A binder to this site on an Actinomycetes NADPH-dependent FMN reductase-like domain-containing protein faced a chemically mixed surface. Leucines, valines and prolines lay among acidic and polar groups across strands, helices and loops, so the problem was to cover the nonpolar patches without leaving their polar neighbours buried and unpaired.

The target sequence: MVTAVVVGNPKPASRTLTAATHVARKLTGNEPDLVVDIATLGPRVLDWSDAEVTQLVEAVGAADLVIVASPTYKGTYTGLLKVFLDRFAGGTGLRGLAVPLLLGASPAHSLAPELTLRPVLTELGATVPGRGLYVIDRDHEDPEAYAAWLAATRPLVERVAGVNA

The starting antibody Fv: VH: QVQLVQSGAEVKKPGASVKVSCKASGYPLRLFSINWVRQAPRQGLEWMGMISLKSGKTRYAQKFKDRVTMTRDTSTSTVYMELSSLRSEDTAVYYCARLPTLTIPPTGAYWGQGTLVTVSS VL: DIVMTQTPLSLSVTPGQPASISCRSSESLLYFGDIYDLYWYLHKPGQPPQLLIYLASNRASGVPDRFSGSGSGTDFTLKISRVEAEDVGVYYCMQGLKHPITFGGGTKVEIK

This is the structural model for those sequences.
Amino acid sequence: MVTAVVVGNPKPASRTLTAATHVARKLTGNEPDLVVDIATLGPRVLDWSDAEVTQLVEAVGAADLVIVASPTYKGTYTGLLKVFLDRFAGGTGLRGLAVPLLLGASPAHSLAPELTLRPVLTELGATVPGRGLYVIDRDHEDPEAYAAWLAATRPLVERVAGVNA
Amino acid sequence: QVQLVQSGAEVKKPGASVKVSCKASGYPLRLFSINWVRQAPRQGLEWMGMISLKSGKTRYAQKFKDRVTMTRDTSTSTVYMELSSLRSEDTAVYYCARLPTLTIPPTGAYWGQGTLVTVSS
Amino acid sequence: DIVMTQTPLSLSVTPGQPASISCRSSESLLYFGDIYDLYWYLHKPGQPPQLLIYLASNRASGVPDRFSGSGSGTDFTLKISRVEAEDVGVYYCMQGLKHPITFGGGTKVEIK
């Protein structure tokens, strides 16, 4: 299973990256094959003629599973993430499973990944197994922050991988 | 599982050419450029150039541009580095590598095992 | 070409003691914001180089936390807080900002 992690945190090597990588490991048992920490692309993410960014978009789009993660800003994912997601073709840009993941400080935004990020990933052609995941950012290293979601979601990921294999 | 596997050691005379192969296995490696880096005995690492496996576009370090040719075969996911007009100073271990850059994350950075090329009369 | 100068050329370290390696570039390695396109490798005999630090300060996966990178502009440092026997080898800095990609001259680390 080719697995990608995409992170929209404005600074590289964030808690969001740590959480997304953890989810990838727990769903697949392996390290992600591709990690896109969007902040490291800088202004090139805005240049639609950039061949290397185009190659990253194609590689993420071809993954069997992609974890799409962001901090929660203003009740949703970051504009930085959206700029990258805008590079994908509607309907066909994401060809496999996608997992929406947001980190935030407040339980008030717990539905943000499901209500704001899932619709975008579905528009790009992804299948989103189960519900989007919200993690309180200071708890991002606590296994309990993920346990119930993993129990509900991992069987769905395994079922789809088995059918497609 | 992702690997860069290089051809075996070579012994050459001055003035000859050598062609080293590097086979990329694993999906992400095929999408990115392969770099060639060498290390002569008791010397540091020296970048020679790079080739895109997907497009075939190359970029060579100025020191080597008149003697190096890099090619690829997309059907076998293999790149080649050919160094001509060999001198004793070209005796080195030659590596192919996918180097980390702003667009190649550290988890996708890999090195081949190295190929010793010995140039002696 | 960006010239990368490493010091010292070699270190002899008592096990458990700290080590510090300096890398200086002939021009700034700043790409954008506070992102520096600077990398640290360990090259052990008989093995290909191993990435330790990326973008000046981030440890690569599986690298022990006794390794740390710091610096900005043209001046960068790799620190090993407690040198172990497995840390023996030659350390290289590398810049990826401009072609040709260039490496420092290397720093050999040995155990006393």

HC and LC mark the binder's heavy and light chains, and numbering is sequential along each chain. All structures and binding outcomes were computational estimates, and none was measured. Each candidate was built on, and compared with, the best design so far, the incumbent.

## Candidate 1: HC T103G

The swap HC T103G, in CDR-H3, strengthened the modelled interaction and was kept. Threonine had packed against target Glu52 and hydrogen-bonded to it; glycine instead bonded through its backbone to target Thr40, which LC Ile35 now also touched. Removing the side chain probably let the loop settle closer.

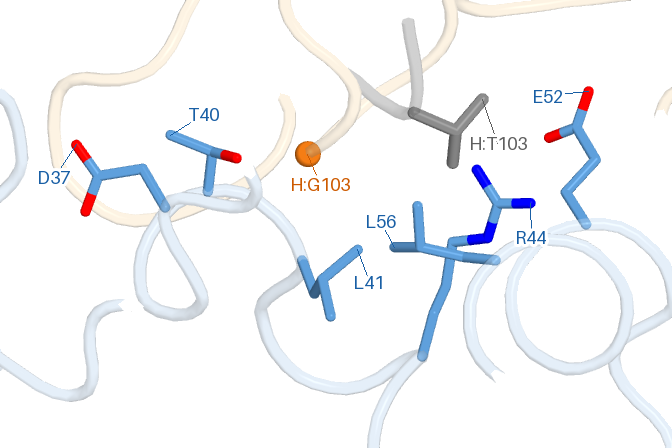
HC T103G, old residue in gray and new in orange, with target Asp37, Thr40 and Glu52 among those in blue. Each close-up shows one of several predicted models, with close polar atoms joined by dashes; the text counts only contacts that most of the models share.

## Candidate 2: LC F32Y

With LC F32Y, in CDR-L1, the modelled interaction grew stronger, and the swap was carried forward. Both rings lay against target Gly42 and Pro43, so the contacts did not reveal what the hydroxyl added.

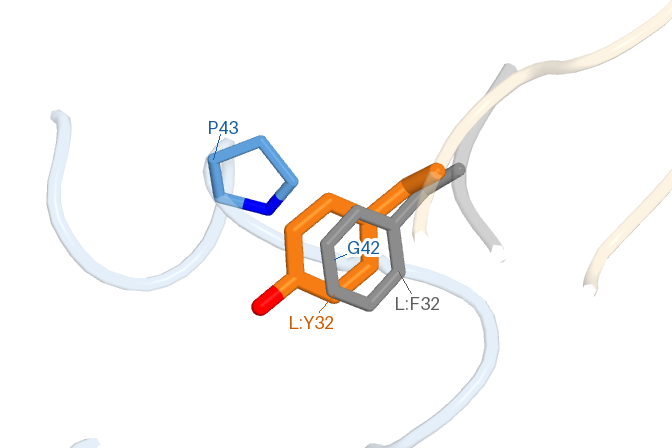
LC F32Y beside target Gly42 and Pro43.

## Candidate 3: LC L55F

LC L55F, in CDR-L2, made the modelled interaction much weaker. Phenylalanine met target Thr40 as leucine had, but HC Leu31 lost target Leu34, Gln55 and Leu56. The bulkier ring may have tilted the binder.

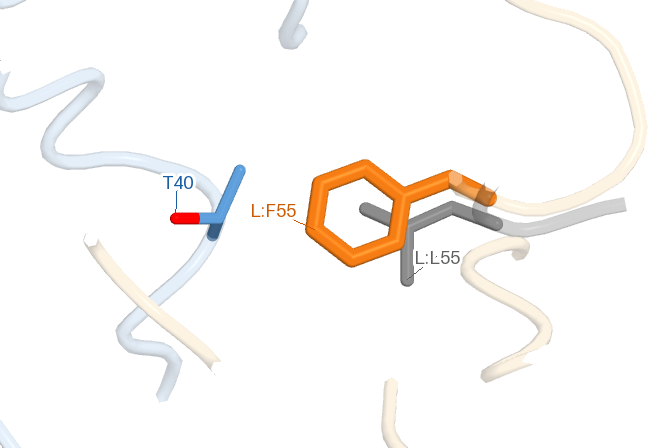
LC L55F next to target Thr40.

## Candidate 4: HC G103S and P105W

Pairing HC G103S with HC P105W in CDR-H3 weakened the modelled interaction. In the incumbent, HC Gly103 made backbone hydrogen bonds to target Thr40 and the main chain of Asp37, while HC Pro105 rested on target Val35 and Asp37. Serine and tryptophan only grazed the surface, and gains elsewhere, including a hydrogen bond from HC Thr101 to target Glu52, did not compensate. Neither swap could be blamed alone.

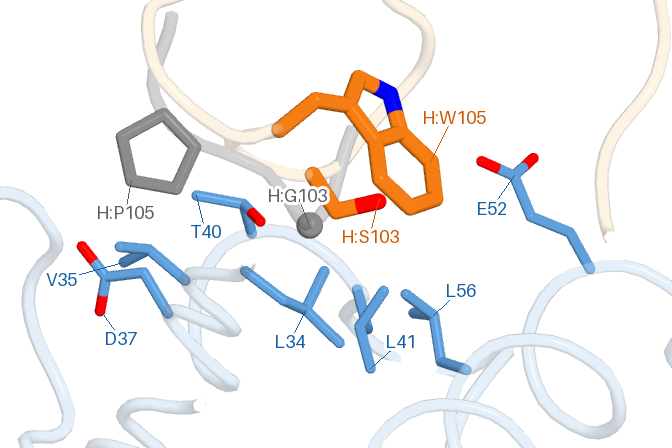
HC G103S and P105W near target Val35, Asp37 and Thr40.

## Candidate 5: HC L102V

The modelled interaction became far weaker with HC L102V, in CDR-H3. Either residue merely brushed target Thr40, Leu41 and Arg44, but CDR-H1 contacts shifted: HC Leu31 left target Leu34, Gln55 and Leu56, while HC Tyr27 and Phe32 gained packing. Valine branches next to the backbone and may have reshaped CDR-H3.

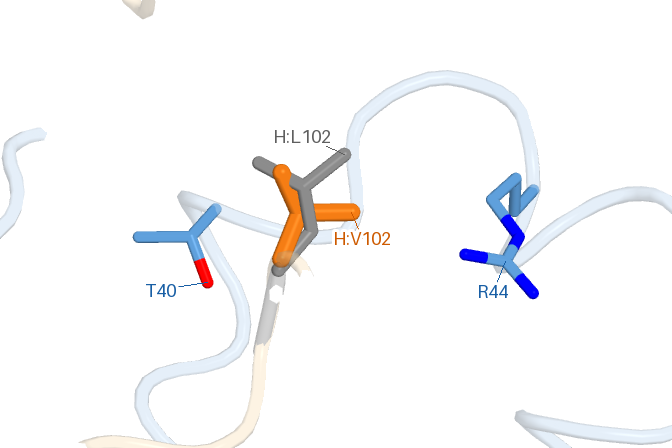
HC L102V with target Thr40 and Arg44.

## Candidate 6: HC P28L and LC I35W

Together, HC P28L in CDR-H1 and LC I35W in CDR-L1 sharply weakened the modelled interaction. Leucine packed against target Asp33 and Leu34, which proline had only skimmed; tryptophan kept isoleucine's contact with target Pro12 but lost Thr40. The main-chain bond between HC Gly103 and target Asp37 also vanished, a plausible cost that could have come from either swap.

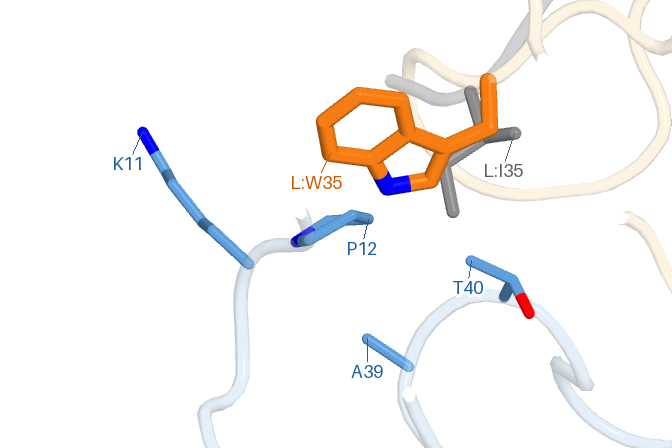
LC I35W near target Lys11, Pro12, Ala39 and Thr40.

## Candidate 7: HC L31D and G103A

Combining HC L31D in CDR-H1 with HC G103A left the modelled interaction far weaker. The binder could not be placed reliably, so its contacts were unknown. Aspartate would bring charge where leucine had covered target Leu34, Gln55, Leu56 and Ala59, and alanine might disturb glycine's backbone bonds; either or both could have mattered.

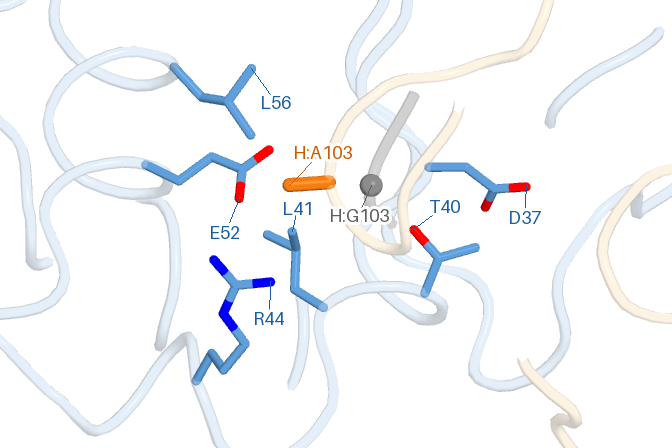
HC G103A with target Asp37, Thr40 and their neighbours.

## Candidate 8: HC I104Y

A much weaker modelled interaction followed HC I104Y, in CDR-H3. Tyrosine retained isoleucine's partners, target Leu34 and Leu56, but HC Leu31 lost both, along with Gln55. The ring probably crowded a patch that two aliphatic side chains had shared.

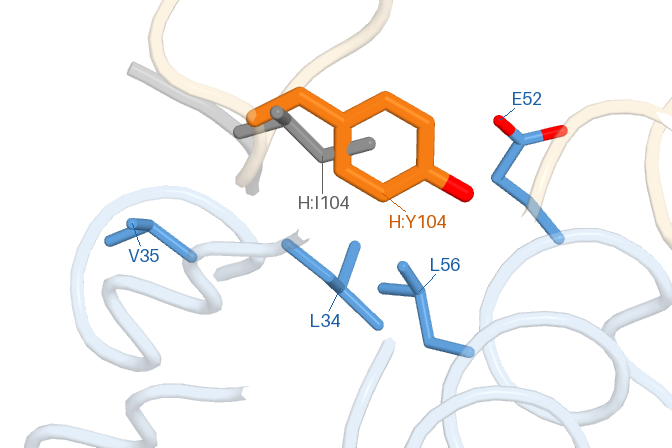
HC I104Y among target Leu34, Val35, Glu52 and Leu56.

## Candidate 9: LC I35T

LC I35T weakened the modelled interaction. Isoleucine had spanned target Pro12 and Thr40, whereas the smaller, more polar threonine found no consistent partner. LC Tyr32 gained a hydrogen bond to the backbone of target Ala39, apparently too little to offset this and the reduced packing of HC Leu31 and Lys54.

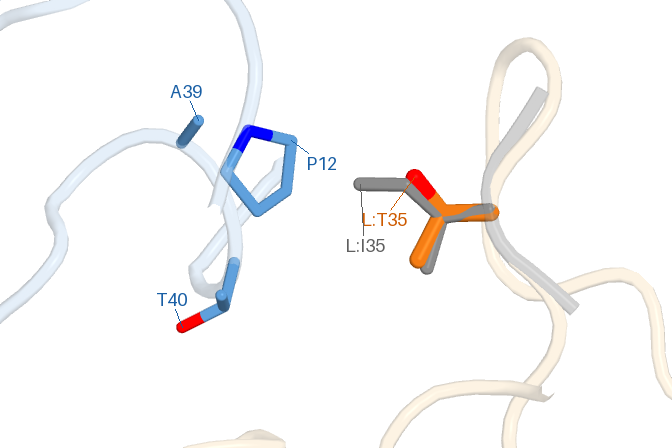
LC I35T with target Pro12, Ala39 and Thr40.

## Candidate 10: HC G103W

With HC G103W, the modelled interaction weakened greatly. No dependable binding geometry emerged. Most likely, an indole could not fit where glycine's backbone had bonded to target Asp37 and Thr40.

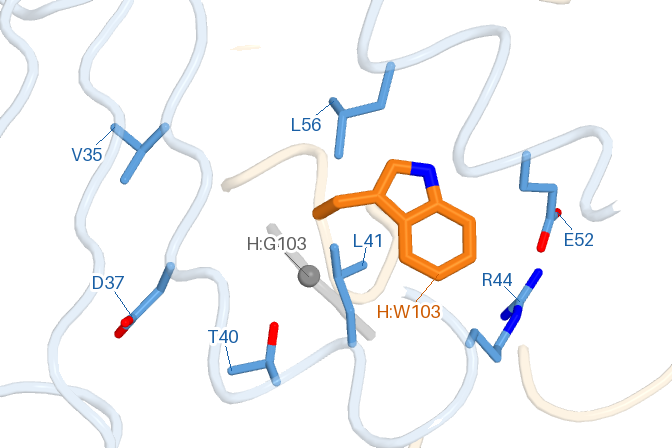
HC G103W amid target Val35, Asp37, Thr40 and nearby residues.

## Candidate 11: LC N58L

LC N58L, in CDR-L2, gave a stronger modelled interaction and a new incumbent. Asparagine had scarcely reached target Ala13; leucine lay against both Pro12 and Ala13. A hydrocarbon side chain seemed to suit this nonpolar loop well enough to outweigh HC Tyr27 losing target Asp33.

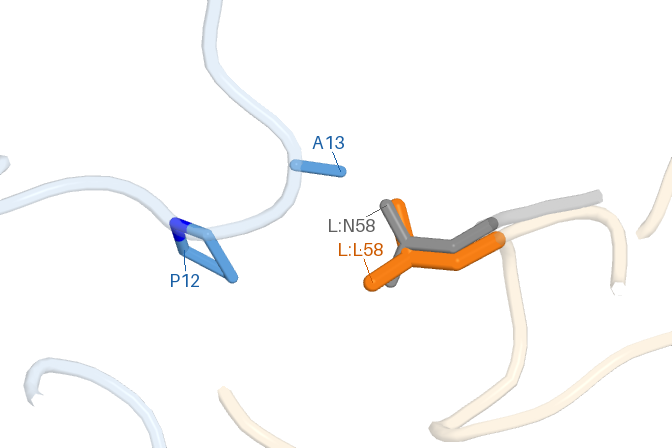
LC N58L beside target Pro12 and Ala13.

## Candidate 12: LC Y32H

The modelled interaction was essentially unchanged by LC Y32H, so tyrosine stayed. Histidine kept target Pro43 but gave up Gly42, suggesting that the latter contact counted for little.

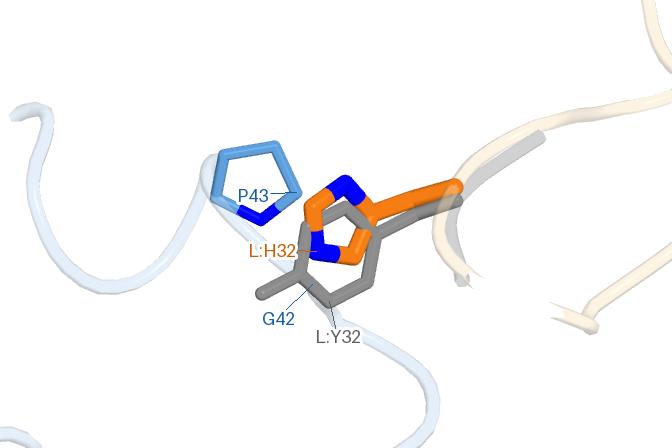
LC Y32H next to target Gly42 and Pro43.

## Candidate 13: HC L31Y and P105Y

HC L31Y and HC P105Y jointly strengthened the modelled interaction, and both were kept. HC Tyr31 retained target Ala59 and exchanged Leu34, Gln55 and Leu56 for Glu58, while HC Tyr27 picked up target Asp33, Leu34 and Ala59. HC Tyr105 traded target Asp37 for Leu17, stayed against Val35 and formed a main-chain hydrogen bond with it. Unlike proline, tyrosine has a backbone NH to offer a strand, which may have helped, but neither swap was tested alone.

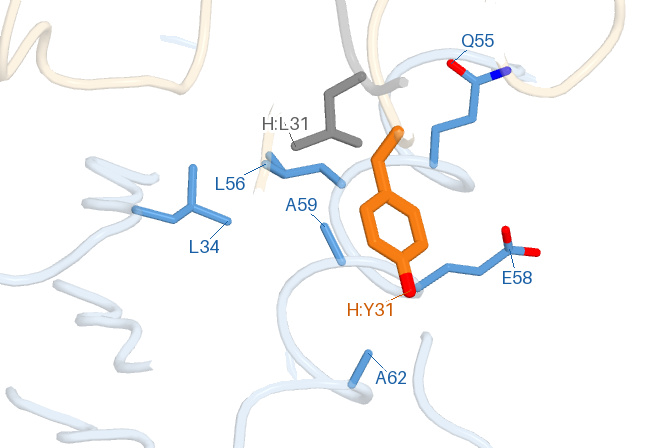
HC L31Y with target Leu34, Gln55, Leu56, Glu58 and Ala59.

## Candidate 14: HC K54R

HC K54R, in CDR-H2, left the modelled interaction about level, and lysine remained. Both residues formed a salt bridge with target Glu58, so the shape of the cation seemed unimportant.

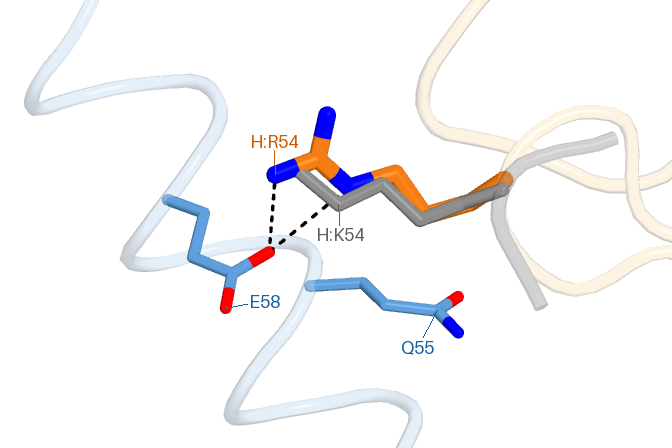
HC K54R near target Gln55 and Glu58.

## Candidate 15: LC I35T

On the updated incumbent, LC I35T again made the modelled interaction weaker. Isoleucine's packing against target Thr40 was lost, and threonine held no lasting contact. The bond from LC Tyr32 to target Ala39 reappeared without making up the difference.

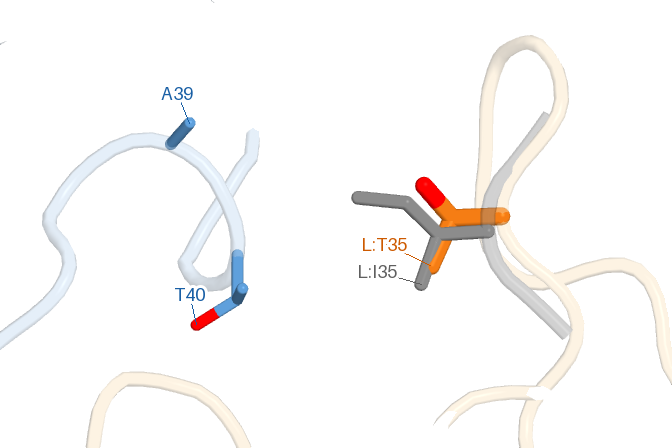
LC I35T beside target Ala39 and Thr40.

## What the predictions favored

Candidate 13 ranked best overall, with a far stronger modelled interaction than the start. It carried HC L31Y, T103G and P105Y with LC F32Y and N58L.

Its sequence: VH: QVQLVQSGAEVKKPGASVKVSCKASGYPLRYFSINWVRQAPRQGLEWMGMISLKSGKTRYAQKFKDRVTMTRDTSTSTVYMELSSLRSEDTAVYYCARLPTLGIYPTGAYWGQGTLVTVSS VL: DIVMTQTPLSLSVTPGQPASISCRSSESLLYYGDIYDLYWYLHKPGQPPQLLIYLASLRASGVPDRFSGSGSGTDFTLKISRVEAEDVGVYYCMQGLKHPITFGGGTKVEIK

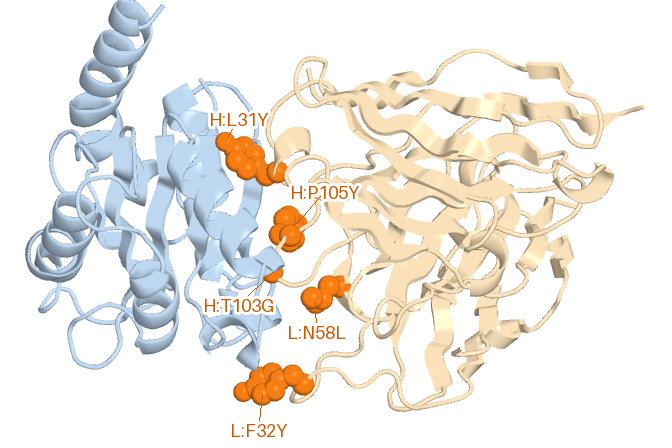
The final complex, with the target pale blue, the binder pale orange and side chains differing from the start as orange spheres.

The predictions favored a CDR-H3 that bonded to the target through its backbone: HC Gly103 to Asp37 and Thr40, and HC Tyr105 to Val35. Between them, aliphatic HC Ile104 covered target Leu34 and Leu56. Aromatic rings flanked this core, with HC Tyr27, Tyr31 and Phe32 around target Leu34, Leu56 and Ala59, and LC Tyr31 and Tyr32 around target Pro43. Aliphatic LC Ile35, Leu55 and Leu58 suited the patch formed by target Thr40, Pro12 and Ala13, and either lysine or arginine at HC 54 paired with target Glu58.

The predictions argued against adding a side chain at HC 103, placing the tested aromatics at HC 104 or LC 55, making LC Ile35 smaller and polar, or shortening HC Leu102 to valine, however lightly that leucine touched the target.